Side-chain substitutions in a minibinder against an ATP synthase delta/epsilon subunit domain

The target was the ATP synthase F1 complex delta/epsilon subunit N-terminal domain-containing protein from the Terrabacteria group.

Target sequence: MDGIKVKVFDIRNGMRVYDNIKIIRIISKDYNLLIMKDYLPIIGEIEGSVDIKNDVVNESFKNIKAFYMNSDNVFNLMIKEG

Starting binder sequence: MKKKKEEEELDEEGEKILTELFNEIFELFGPLYKAAKKFSKKDYKRANKAMSLLLDLENEVRKRLKKKKKKKKKKKK

This is the structural model for those sequences.
Amino acid sequence: MDGIKVKVFDIRNGMRVYDNIKIIRIISKDYNLLIMKDYLPIIGEIEGSVDIKNDVVNESFKNIKAFYMNSDNVFNLMIKEG
Amino acid sequence: MKKKKEEEELDEEGEKILTELFNEIFELFGPLYKAAKKFSKKDYKRANKAMSLLLDLENEVRKRLKKKKKKKKKKKK
Repeated sequence: MDGIKVKVFDIRNGMRVYDNIKIIRIISKDYNLLIMKDYLPIIGEIEGSVDIKNDVVNESFKNIKAFYMNSDNVFNLMIKEG
Repeated sequence: MKKKKEEEELDEEGEKILTELFNEIFELFGPLYKAAKKFSKKDYKRANKAMSLLLDLENEVRKRLKKKKKKKKKKKK
């Protein structure tokens, strides 16, 4: 109902939680993906960028290597630096 | 000289443990991704919930170690 809950895990900064996300854009060297509310369950790997947006949030995680999982409007992004 | 004292030695052990945990969680995605070829939609949902719980746990322990580490180590010693 209220969009997607996004959890971003970074070894350096810990966890960040964003509520009510409308759009997640994933840009990888192998594919680009747009995730919106009620998107199918997926597991993926990304080397590239992830943008998350709603009416007030516009965050961009650039030049990352990470894994993500999405289901039931919960998006987990685990960023590994280095 | 500076290495011989204080809470930073205690923080060092905690930091190592958390780094290992984070890395192990990260390494779990590889096998999970391969197994996902056989997942139903329910299996994906279960996997996502399980990973969320692990990540929440790691984060909660990390926060506690930052704030309470010396108190906990002092009591053990």

All structures and binding outcomes described here were computed rather than measured.

In terms of predicted binding, L55->F made the binder superior to the starting design. Leucine, on the binder's second helix, lay against the target's strand residues F9, N76 and M78. Phenylalanine kept those and also reached M15 and L77, so the larger ring probably covered this mostly hydrophobic patch more fully. This variant became the current lead.

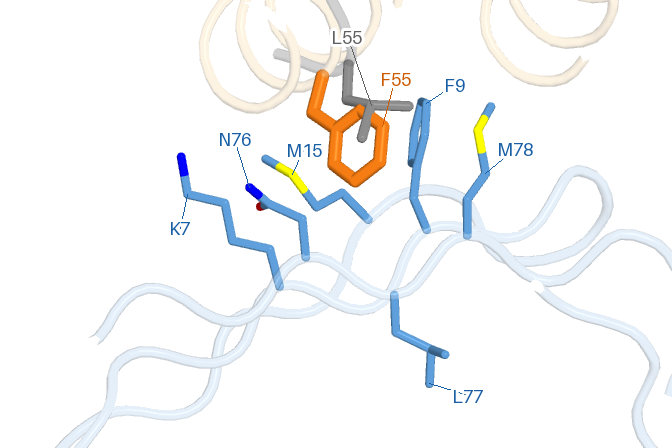
L55->F, with the old side chain gray, the new one orange, and target residues including F9, M15 and M78 blue. These views use one predicted model apiece and draw its polar contacts as dashes; the text counts only contacts that most of the models share.

On the next prediction, F22->V would make binding weaker. From the first helix, phenylalanine touched target F9, D10, I11 and M78, whereas valine held only F9 and I11. The binder's F26 shifted its contacts and its T19 lost target I11, suggesting that the surrounding packing depended on the ring.

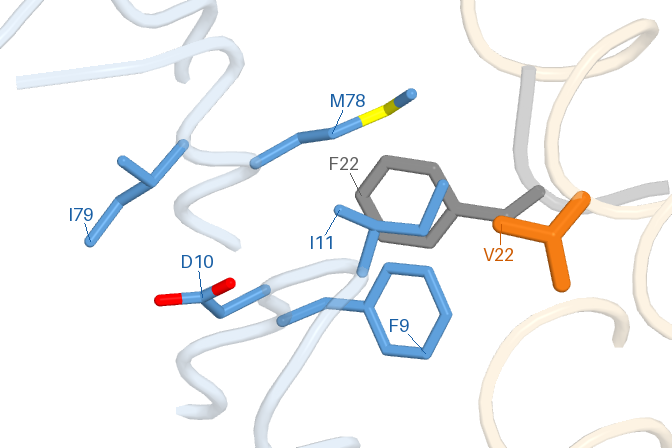
F22->V beside target F9, D10, I11 and M78.

My guess from the modelling was that L10->I with F55->I weakened binding. Binder position 10 had no lasting target contact with either side chain, while I55 kept target F9 and M15 but gave up N76, L77 and M78. That made position 55 the likelier cause, although the two substitutions were not separated.

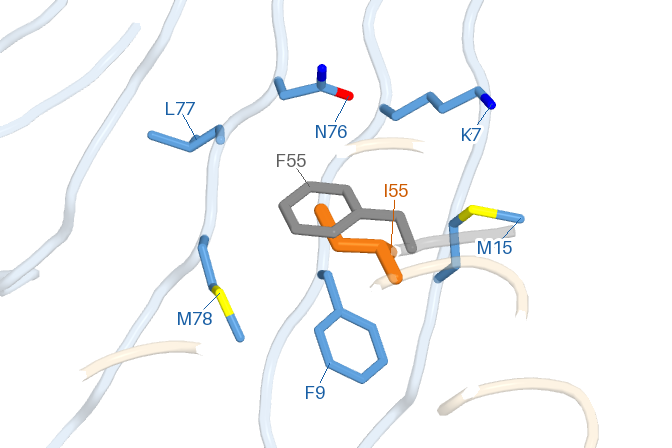
F55->I among target F9, M15, N76, L77 and M78.

The L32->Y variant was assessed next, and its computed binding was weaker than that of the current lead. Leucine on the first helix only grazed target I43, and tyrosine settled against M69 instead. The contacts did not explain the decline.

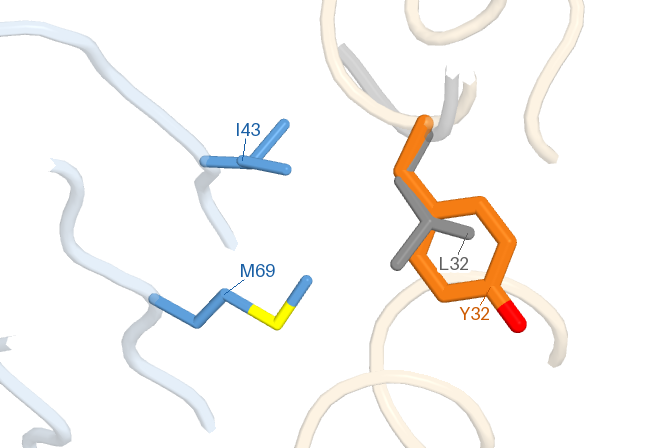
L32->Y near target I43 and M69.

For the N48->A variant, predicted binding deteriorated. This second-helix asparagine lay against target M69, N70 and S71, and hydrogen-bonded to N76 and the backbone of S71 and V74. Alanine retained only the M69 contact. An amide can both donate and accept hydrogen bonds, which a methyl group cannot, and that probably accounted for the loss.

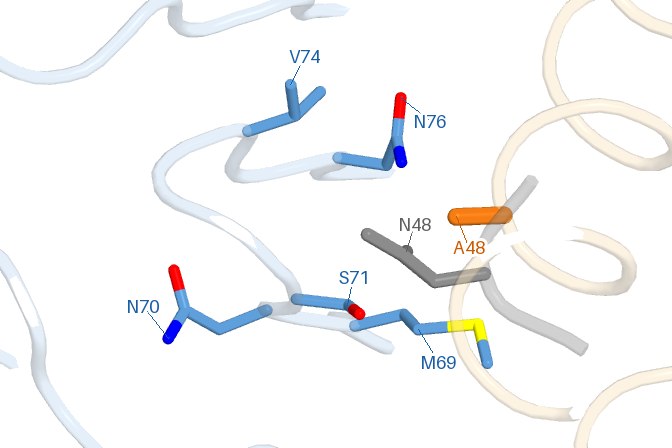
N48->A with target M69, N70, S71, V74 and N76.

In terms of modelled binding, G30->K with Y33->H made the binder superior to the current lead. Both positions sat on the first helix. Lysine rested on target F67, which glycine had hardly reached, and histidine kept tyrosine's contact with target I43 while trading G44 for F67. Better coverage of that aromatic ring was a plausible reason, but neither substitution could be credited alone. Both were carried forward.

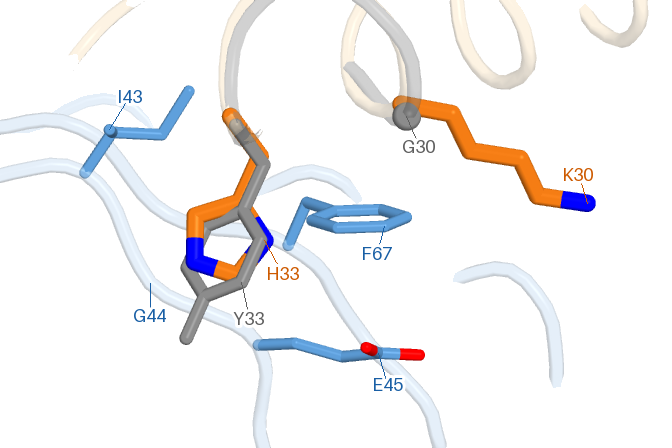
G30->K and Y33->H beside target I43, G44, E45 and F67.

By the prediction, F22->Y with I25->L would make binding little different. Tyrosine hydrogen-bonded to the backbone of target F9 and I79 but lost phenylalanine's contacts with D10 and M78. One helical turn away, leucine lost isoleucine's contact with target M78. The new bonds may have offset the lost packing, and the current lead stayed.

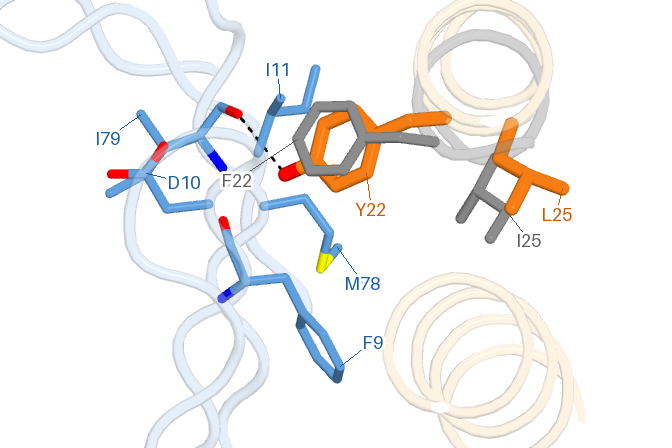
F22->Y and I25->L with target F9, I11, M78 and I79.

My reading of the prediction was that F22->L weakened binding greatly. Like valine, leucine kept target F9 and I11 but lost D10 and M78, and binder T19 again came off target I11. Both results pointed to a need for an aromatic ring's reach and shape, though the contacts left unclear why leucine fared worse than the smaller valine.

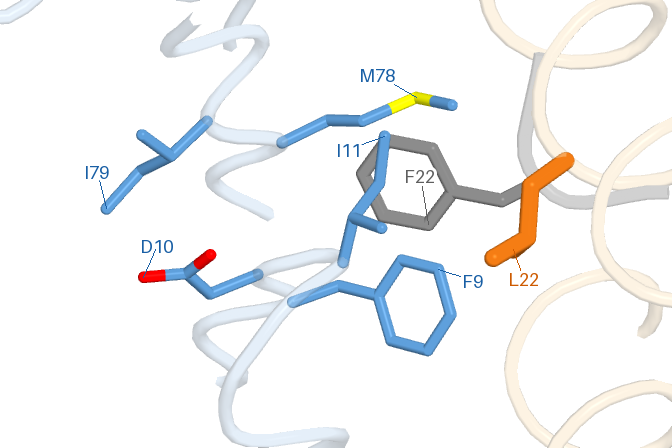
F22->L beside target F9, D10, I11 and M78.

When the S52->R variant was assessed, its modelled binding was far weaker than that of the current lead. Serine on the second helix hydrogen-bonded to target K7, while arginine merely brushed K7, V74 and N76. The binder's N48 also lost a backbone hydrogen bond to target N76, and its F55 lost target L77. A long, positive side chain beside a lysine may have brought both crowding and repulsion.

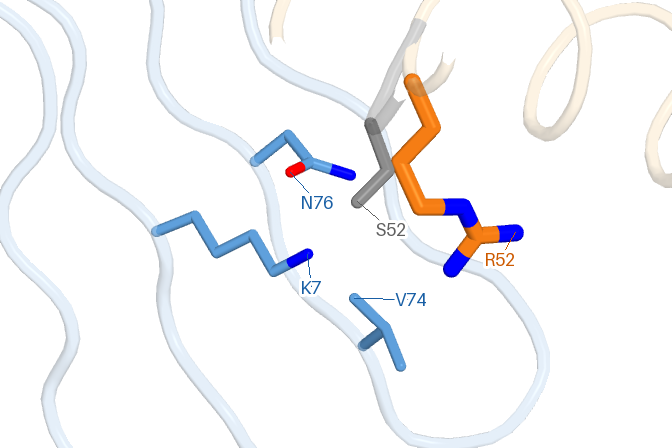
S52->R near target K7, V74 and N76.

For the variant combining F26->L and R62->W, expected binding deteriorated sharply. On the first helix, leucine kept phenylalanine's contacts with target F67, M78 and K80 but lost A66. On the second, tryptophan only skimmed target I11 and G14, as arginine had. The missing ring at 26 may have mattered, but such a small contact change did not settle which substitution was responsible.

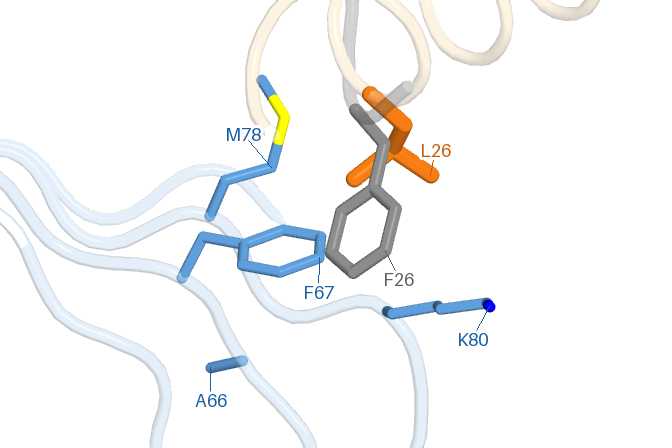
F26->L with target A66, F67, M78 and K80.

In terms of predicted binding, F55->N made the binder far inferior to the current lead. Phenylalanine had spanned target F9, M15, N76, L77 and M78. With asparagine the binder could not be placed reliably, so there were no new contacts to interpret. Presumably a small polar amide was a poor match for this greasy patch.

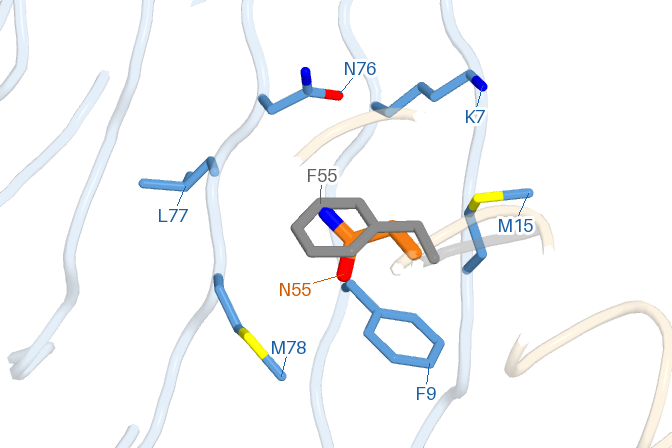
F55->N, laid onto the earlier design's pose, with target F9, M15, N76 and M78.

On this round's prediction, S52->N with F55->I would make binding much weaker. Serine's hydrogen bond to target K7 and the ring's broad packing were both at stake, and no trustworthy bound arrangement emerged. Isoleucine at 55 had already appeared in a milder setback, so asparagine may have added to the damage, but it was never tested alone.

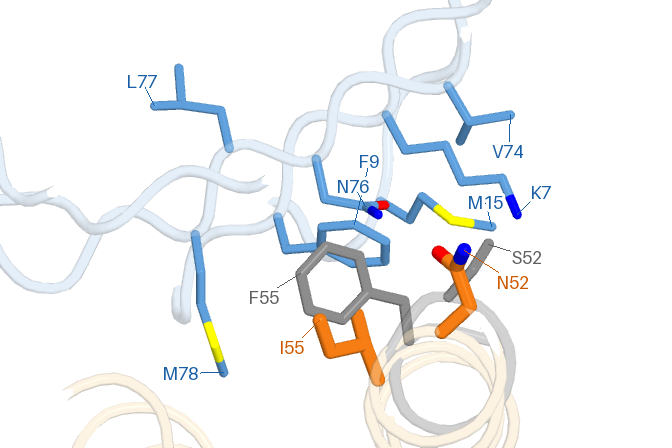
S52->N and F55->I with target K7, F9, M15 and N76.

My guess from the computation was that T19->F weakened binding severely. Threonine on the first helix sat against the target's loop residue I11, and the variant had no dependable docked structure. There may simply have been too little room beside that loop for a phenyl ring.

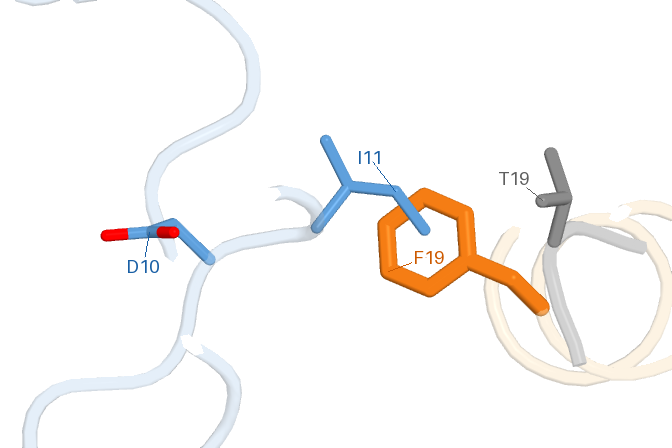
T19->F, overlaid on the earlier design's pose, near target D10 and I11.

The Y44->F variant came next, and its predicted binding was on par with that of the current lead. From the second helix, either ring touched target P41, I42 and I43, so the hydroxyl appeared dispensable. Elsewhere, binder F29 lost its contact with target M69. The substitution was not kept.

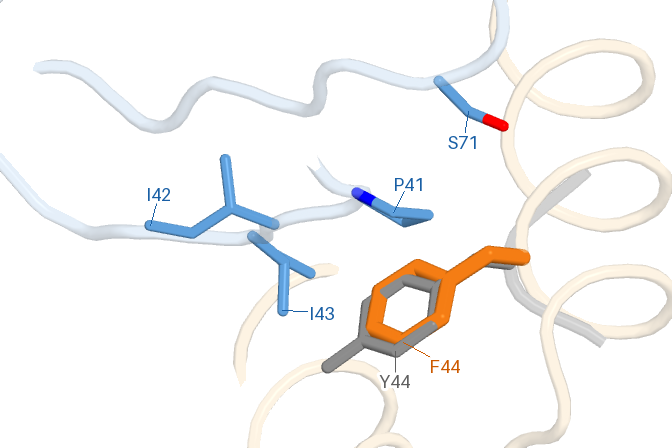
Y44->F beside target P41, I42, I43 and S71.

For the F29->L variant, modelled binding deteriorated drastically. This first-helix phenylalanine had bridged target I43, F67, Y68, M69 and M78, and with leucine the binder's position became uncertain. The ring probably served as a central anchor that a smaller, branched side chain could not replace.

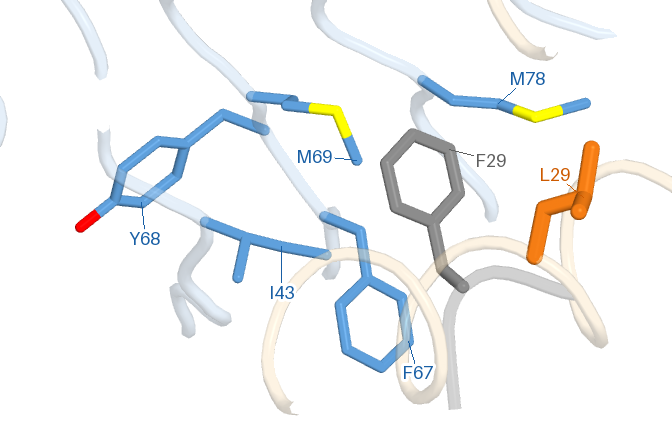
F29->L, superimposed on the earlier design's pose, with target I43, F67, M69 and M78.

In terms of computed binding, Y44->L made the binder superior to the current lead. Leucine kept target P41 and I43 but let go of I42. Meanwhile binder H33 gained target E45 and binder K45 gained target P41 and S71, although binder N48 lost its packing on target S71 and a backbone hydrogen bond to N76. A smaller side chain may have let its neighbors settle closer. The substitution was carried forward.

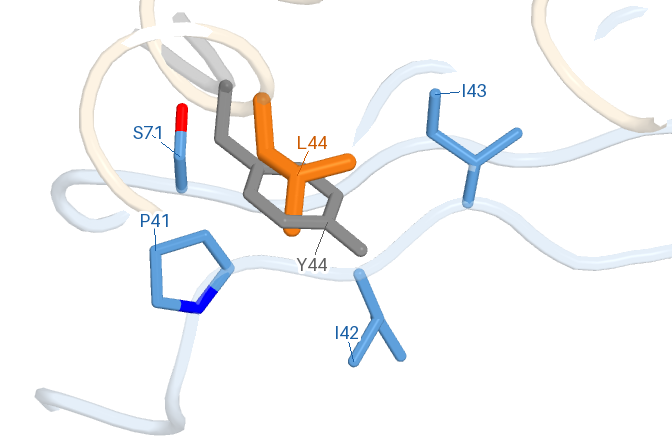
Y44->L beside target P41, I42, I43 and S71.

According to the prediction, P31->A would make binding stronger. Neither residue made steady contact with the target, but proline tends to distort a helix, so alanine may have acted by relaxing the first one. Binder N48 regained its backbone hydrogen bond to target N76, and binder F55 picked up target K7 and M15. In exchange, binder L32 lost target M69, and binder A36 and F39 lost target I43. This variant became the current lead.

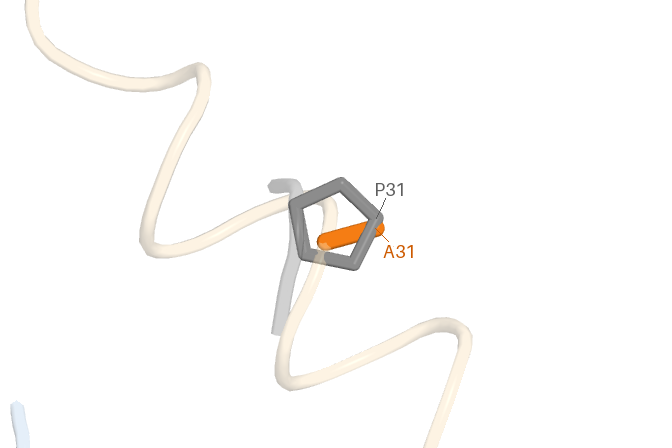
P31->A, with no target residue close enough to be drawn.

My reading of the model was that E6->D with M51->I left binding essentially unchanged. Binder position 6 had no stable target contact either way. On the second helix, isoleucine kept methionine's contact with target M69 and added N76, without evident benefit to the pair. Neither substitution was kept.

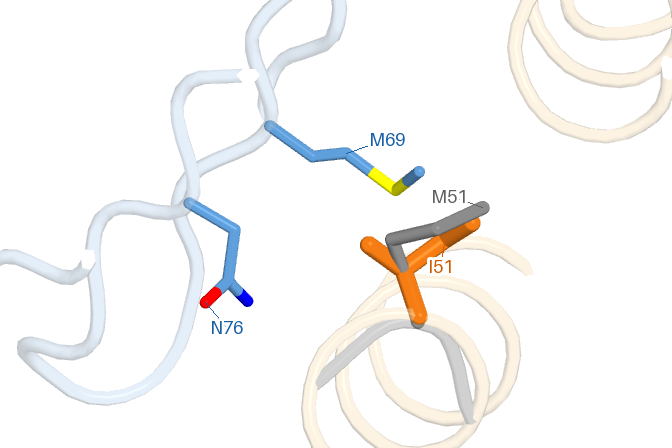
M51->I near target M69 and N76.

The best design overall carried G30->K, P31->A, Y33->H, Y44->L and L55->F, and was predicted to bind far better than the start, with a confidently modelled interface.

Final binder sequence: MKKKKEEEELDEEGEKILTELFNEIFELFKALHKAAKKFSKKDLKRANKAMSLLFDLENEVRKRLKKKKKKKKKKKK

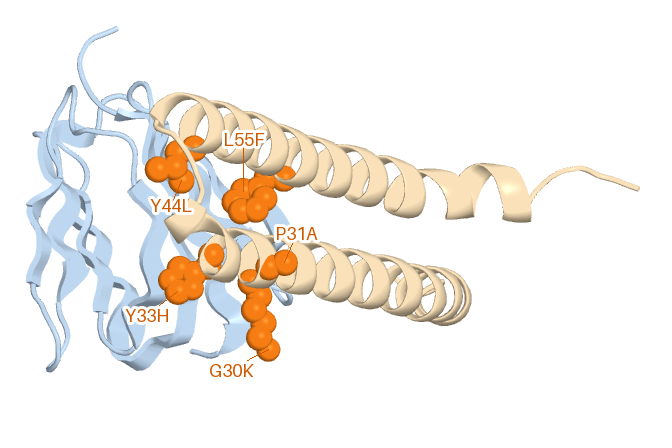
The whole final complex, with the target pale blue, the binder pale orange, and side chains that differ from the start as orange spheres.

Taken together, the predictions favored aromatic side chains at binder positions 22, 29 and 55, and less certainly 26, covering the target's hydrophobic strand surface around F9, F67, M69 and M78. Beside that core they favored compact polar residues: asparagine at 48 for hydrogen bonds to target S71, V74 and N76, and serine at 52 facing target K7. Salt bridges from binder K45 to target D72 and binder D56 to target K7 were present but never tested. Elsewhere in the binder, the predictions preferred leucine to a ring at 44, lysine at 30 together with histidine at 33, and alanine to proline at 31. They argued against aliphatic replacements for the core rings, asparagine at 55, alanine at 48, arginine at 52, and bulky aromatics at 19 or 32.